Engineer: The target is a DUF1476 domain-containing protein from Lichenibacterium, possibly a single domain of it: MTTFDDRERAFENLFAHDQDLAFRAQARRNRDIGLWAAGQLGQSGEAADLYASQVLMASVEKGGTEAVIAKVREDLARHGVAVSDHQIRHRMDEMLASAIDHVKHD

The starting nanobody, numbered sequentially along its chain, is: QVQLVESGGGLVRTGGSLRLSCAASGSGSGILAAKWYRQAPGLQREWIATILSNGNKQYASSVEGRFTGSRENEETVYLYLNNLEPEDTAVYYCEVFIVATLKSYWGQGTQVTVSS

Backbone model:
């Protein structure tokens, strides 16, 4: 470390990176629950990827985790698959742990 | 294929303003997060701003109060550069985190030159 300004700049970069890691982990979790739901809807390949992207975008457009849960529950119900919000949330919590580990090793 | 285009740079006098844009196109090109960086001749690349799709924004202390990031739509973000000084002269880059791939992509950079 050469100067005080260099140390302060390094800290700012680390802080921005930590927020980015958290954001990327949540995005991956939301996409992963979307992929799981796509499977329940009988989708595979490109169709499943598109659905998962739509689930992820619901979190951005409609306010986070609750929007994802609502979309997944409603879509599955429309397809004749009954899952509770609690079941979906539990899966998402497990996926978040995996997503955090994944983005740390990117 | 995701394609990323930066634009809006140019020559401006001290005290002037510019609007940089970073636009993604192609299938699945929605932007979840954008970061702005700059690199002046002979210096290391410097992070200056992060704009998240949820509306959260963060700025380096060197530009806070003068630069403002915004998200125009799913595929375009802006960086407004105000009260520019000669020390702001640099190539400005955006890095975007994309919905379809969950990967980051870099632009080629846009030159900003601030004359006294």
């Amino acid at each position: 470390m050469t100067t005080f300004d260099d140390r302060e700049r390094a800290f700012e970069n680390l802080f921005a990176h930590d927020q980015d890691l958290a954001f990327r982990a949540q995005a991956r979790r939301n996409r992963d629950i979307g992929l799981w739901a796509a499977g329940q809807l009988g989708q595979s390949g490109e169709a499943a990827d598109l659905y998962a992207s739509q689930v992820l975008m619901a979190s951005v457009e409609k306010g986070g985790t609750e929007a994802v849960i609502a979309k997944v529950r409603e879509d599955l119900a429309r397809h004749g698959v009954a899952v509770s919000d609690h079941q979906i949330r539990h899966r998402m919590d497990e996926m978040l742990a995996s997503a955090i580990d994944h983005v740390k090793h990117d | 294929q995701v394609q990323l285009v930066e634009s809006g740079g140019g020559l401006v006098r001290t005290g002037g303003s510019l609007r940089l844009s970073c636009a993604a196109s192609g299938s699945g090109s929605g932007i979840l997060a954008a970061k702005w960086y700059r690199q002046a001749p002979g210096l290391q690349r410097e992070w200056i701003a992060t704009i998240l799709s949820n509306g959260n924004k963060q700025y380096a202390s060197s530009v806070e109060g003068r630069f403002t990031g915004s998200r125009e739509n799913e595929e375009t973000v802006y960086l407004y550069l105000n009260n520019l000084e000669p020390e702001d002269t640099a190539v400005y880059y955006c890095e975007v985190f994309i919905v379809a791939t969950l990967k980051s992509y870099w632009g080629q950079g846009t030159q900003v030159t601030v004359s006294s």

Analyst: All structures here are modeled, so every binding effect is a prediction rather than a measurement.

Engineer: What does the binder mutation L32F, in CDR1, do?

Analyst: It is predicted to weaken binding. Leucine rests against the target's F23 and L56, whereas the phenylalanine variant has no reliable placement. The rigid ring may be too bulky here, and the starting design remains the incumbent.

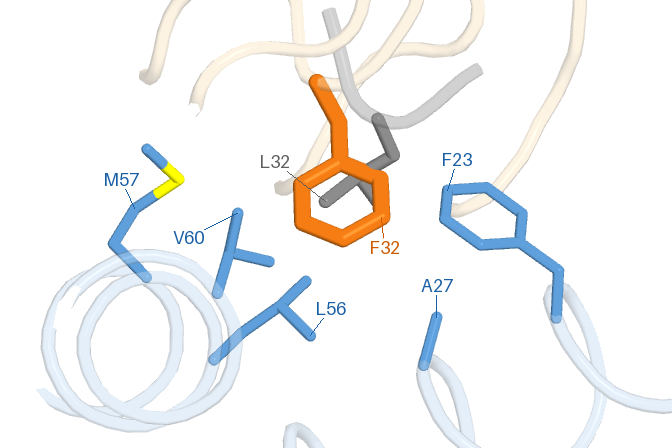
L32F near target F23, L56 and M57, with the old side chain gray, the new one orange and target residues blue. The close-ups each come from a single predicted structure, whose polar contacts are dashed; the text counts only contacts that most of the models share.

Engineer: How about V99D, in CDR3?

Analyst: That is a large predicted loss, so valine stays. It lies against target S53 and M57, and aspartate leaves the binding mode uncertain. Burying a charge beside methionine is probably costly.

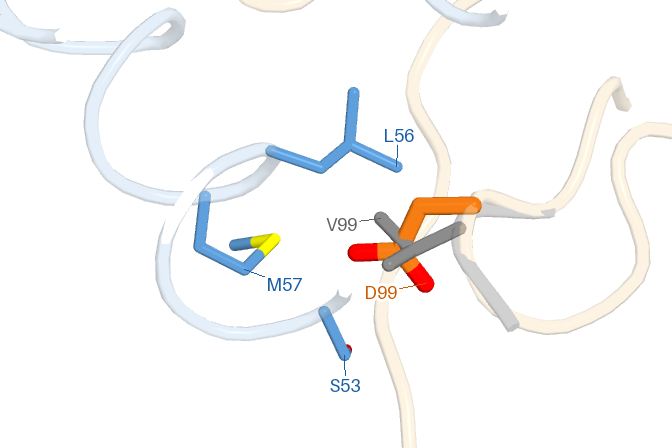
V99D with target S53, L56 and M57.

Engineer: And V99I?

Analyst: It is predicted to be harmless, but is not adopted. Isoleucine keeps target M57 and trades S53 for L56, while the binder's F97 loses target F23. These changes may offset one another.

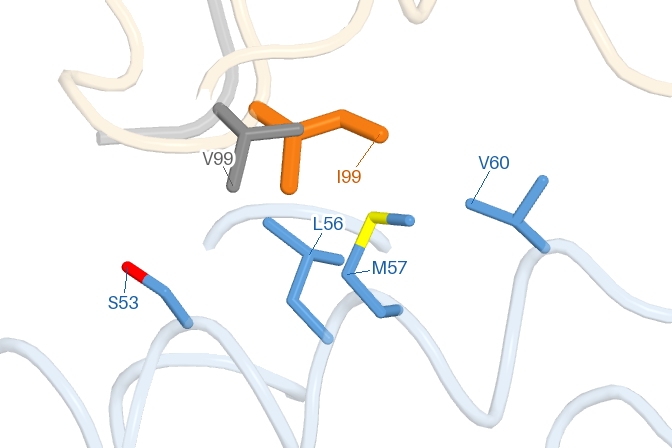
V99I with target S53, L56, M57 and V60.

Engineer: What about Q58E/F97Y, in CDR2 and CDR3?

Analyst: The pair is level by the score, so the incumbent stands. Glutamate gives up glutamine's contacts with target F15 and Q19. Tyrosine keeps target R24 but leaves F23, which the binder's N54 now touches. The two mutations' effects cannot be separated here.

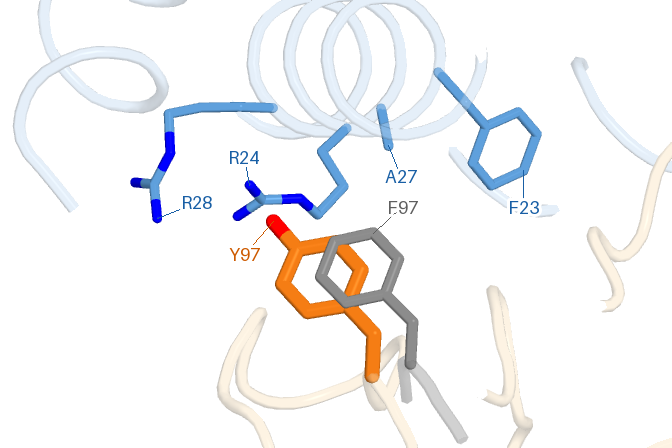
F97Y with target F23, R24, A27 and R28.

Engineer: What does F97V do?

Analyst: It is inferior by the score and is dropped. Phenylalanine spans target F23 and R24, while valine only grazes R24. The binder's L32 gains target A27 and its N54 gains F23, but these apparently cannot replace the ring's broad surface.

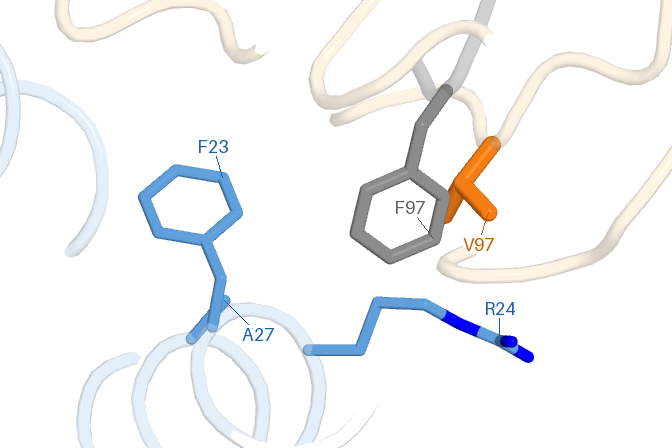
F97V with target F23, R24 and A27.

Engineer: How does L52F fare, in CDR2?

Analyst: No real change is predicted, and leucine stays. Both side chains lean on target F23, so an aromatic partner seems to add little here.

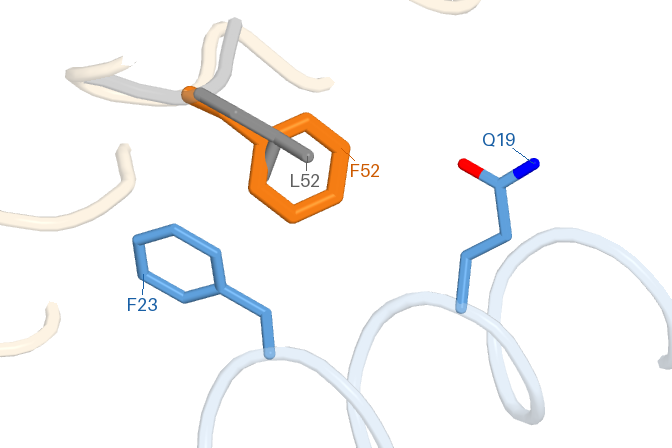
L52F with target Q19 and F23.

Engineer: And L32N?

Analyst: This variant is predicted to bind worse, so it is set aside. Asparagine keeps target F23 but loses L56, and the binder shifts. Its S29 reaches target M57, its V99 reaches V60, and its E95 forms a salt bridge with R24. Even so, a polar amide appears to suit this greasy patch less than leucine does.

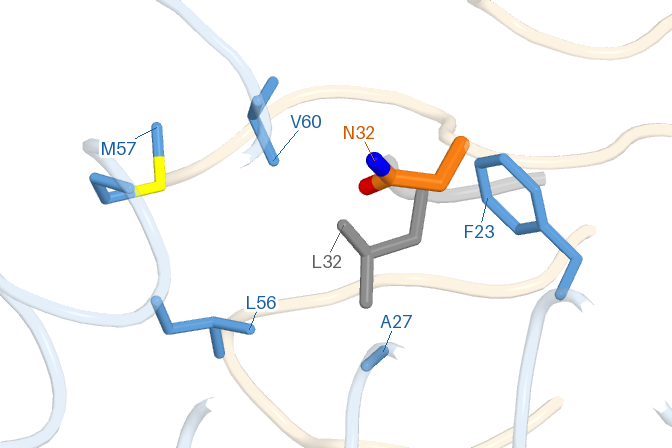
L32N with target F23, L56 and M57.

Engineer: What about L52R?

Analyst: It is a predicted gain and becomes the incumbent. Arginine contacts target F23 just as leucine does, so the contacts alone don't explain this. Its positive charge might favor the aromatic ring or the nearby target D20, though no salt bridge appears.

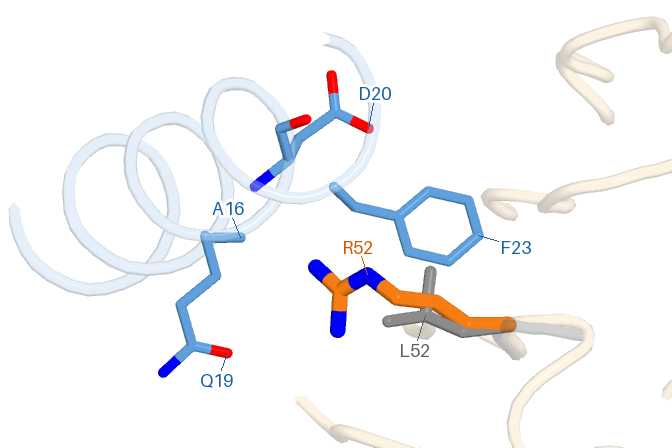
L52R with target Q19, D20 and F23.

Engineer: What does V99L do on that background?

Analyst: It is predicted to strengthen binding, making L52R/V99L the incumbent. Valine touches target S53 and M57, whereas leucine settles against L56. Isoleucine also reaches L56 with no predicted benefit, so leucine's shape, branching farther from the backbone, may be what matters.

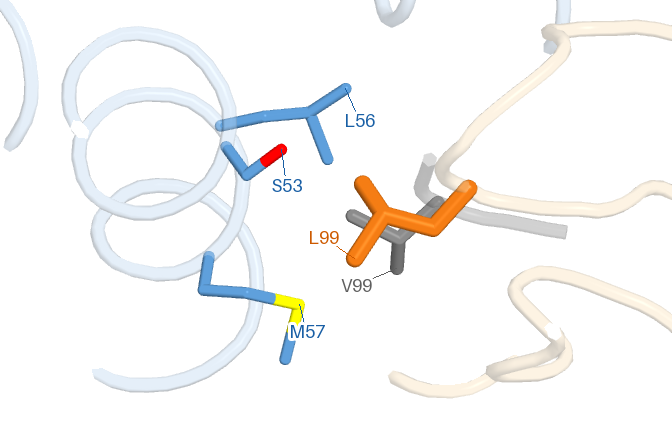
V99L with target S53, L56 and M57.

Engineer: How does L32F fare on this incumbent?

Analyst: It is far inferior by the score, and leucine stays. Its contacts with target F23 and L56 again give way to an uncertain placement, consistent with limited room for a ring.

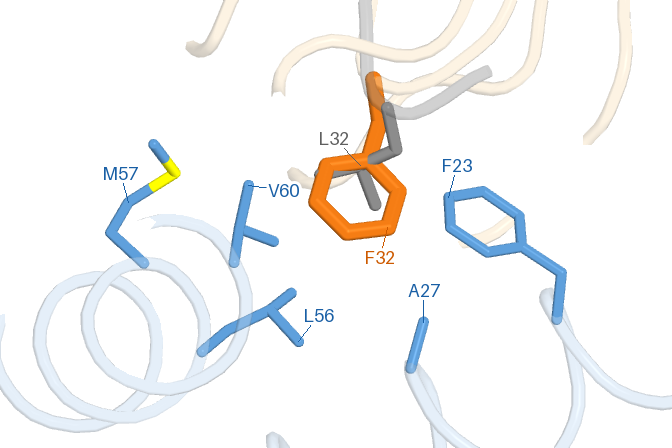
L32F with target F23, L56 and M57.

Engineer: And A100V, in CDR3?

Analyst: It is predicted to be neutral and is not kept. Alanine's backbone hydrogen bond to target R31 disappears, valine finds no lasting partner, and the binder's L99 loses target L56. The contacts don't explain why this costs so little.

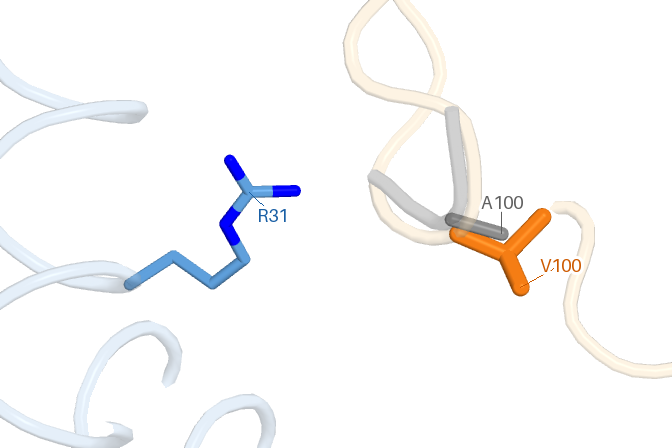
A100V with target R31.

Engineer: What about L32F/N54D, in CDR1 and CDR2?

Analyst: Together they are a large predicted loss and are discarded. In the incumbent, L32 meets target F23 and L56 while N54 brushes target V60, but the variant cannot be placed reliably. L32F does similar damage alone, so this round says little about aspartate.

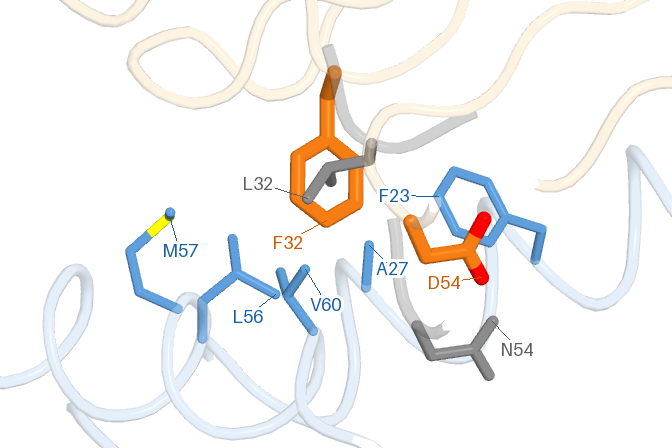
L32F/N54D with target F23, L56 and V60.

Engineer: And L32F/A100V?

Analyst: The pair is predicted to be very harmful, so the incumbent holds. With no dependable binding mode, neither leucine's contacts with target F23 and L56 nor alanine's bond to target R31 can be traced. Since A100V alone is neutral, phenylalanine is the likely cause.

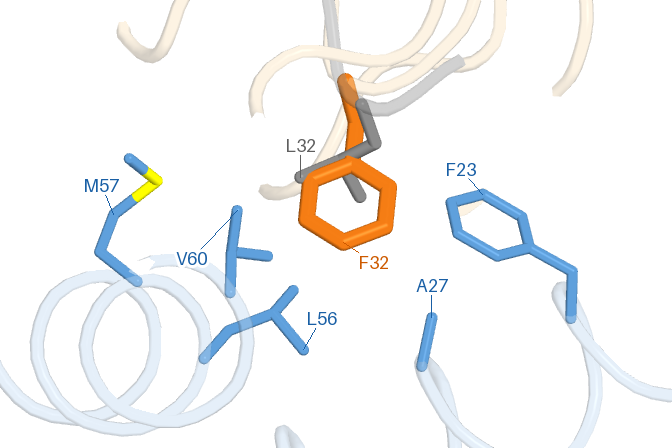
L32F with target F23, L56 and M57.

Engineer: What does N54D/N56V do, both in CDR2?

Analyst: It is superior by the score, and both mutations join the incumbent. Aspartate sits more fully against target V60 than asparagine does, while binder position 56 has no stable contact before or after. The binder's W47 loses its side-on contact with target N13, and its Q58 loses a hydrogen bond to Q19. An effect on loop shape is possible, but the contacts offer no clear explanation, and neither mutation can take the credit alone.

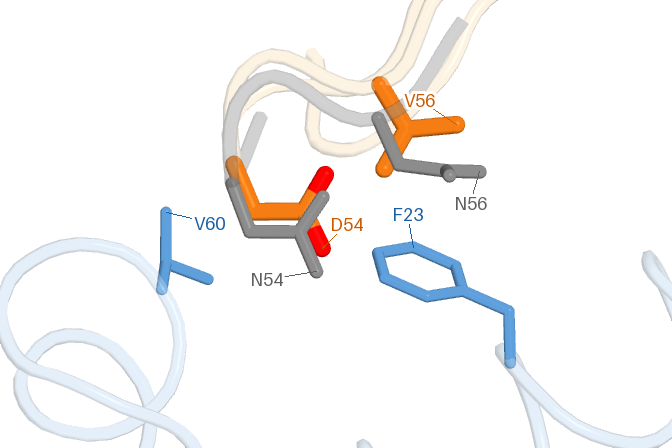
N54D/N56V with target F23 and V60.

Engineer: How about S104D, in CDR3?

Analyst: It is predicted to be harmful, so serine stays. Serine only skims target R24, whereas aspartate forms a salt bridge with it. The binder's W47 and Q58 recover their lost contacts and its L99 gains target S53, but its D54 leaves V60. The salt bridge may not repay the cost of stripping water from both charges.

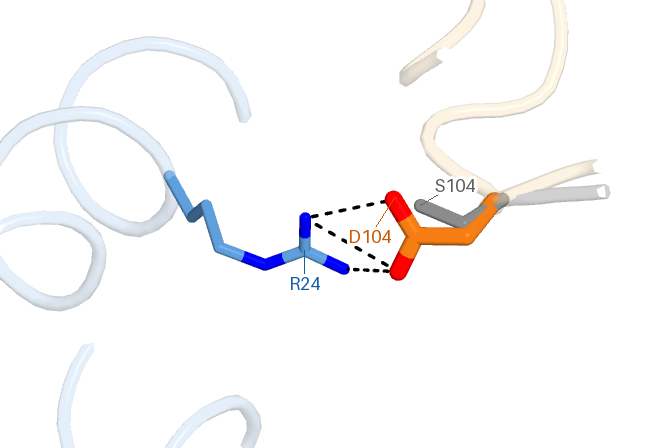
S104D with target R24.

Engineer: And F97Y by itself?

Analyst: It is predicted to bind much worse and is rejected. Phenylalanine now lies across target F23, R24 and A27, and the tyrosine variant has no trustworthy placement. Tyrosine is tolerated alongside Q58E in the starting design, so room for its hydroxyl may depend on the surrounding residues.

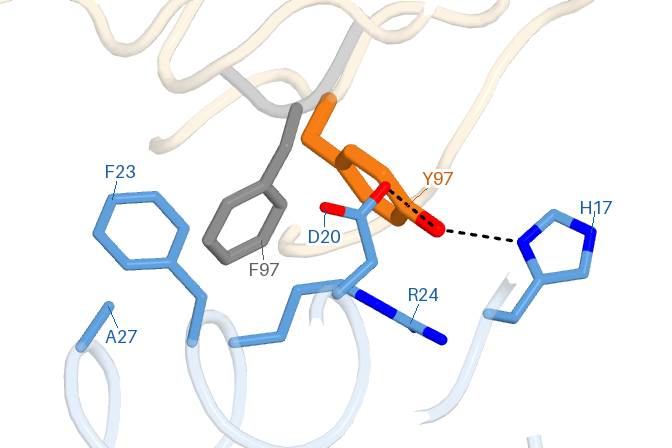
F97Y with target F23, R24 and A27.

Engineer: Which design is best overall?

Analyst: L52R/N54D/N56V/V99L, which has a confidently modeled interface and is predicted to bind far better than the start: QVQLVESGGGLVRTGGSLRLSCAASGSGSGILAAKWYRQAPGLQREWIATIRSDGVKQYASSVEGRFTGSRENEETVYLYLNNLEPEDTAVYYCEVFILATLKSYWGQGTQVTVSS

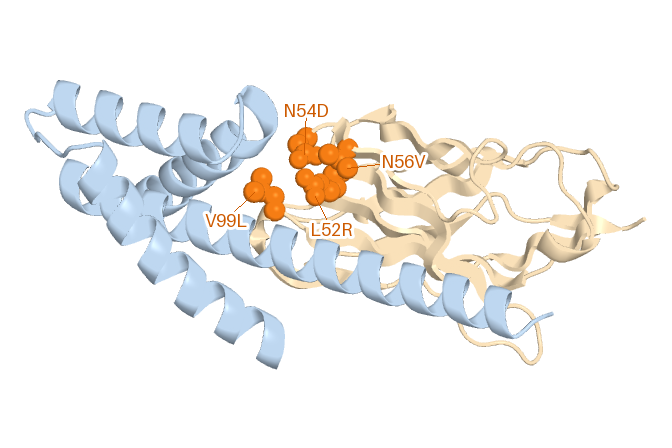
The final complex, with the target pale blue, the binder pale orange and the side chains that differ from the start as orange spheres.

Engineer: What does this target want from a binder?

Analyst: The predictions favor well-fitted nonpolar side chains on its helical face, around F23, A27, L56 and M57. On the binder, that means leucine at 32 and 99 and phenylalanine at 97. They also favor arginine at 52 against target F23, and D54 with V56 as a pair.

Other contacts in the final model go untested. The binder's A33 touches target F23, K35 forms a salt bridge with D20, and L102 lies along A27, R28 and R31. Framework residues R45, E46, W47 and S61 engage the target's stretch from E8 to A16.

The predictions argue against phenylalanine or asparagine at binder position 32, aspartate at 99 or 104, and valine at 97, where tyrosine is also risky. They favor preserving the nonpolar fit over simply adding contacts, since even a new salt bridge can accompany a predicted loss.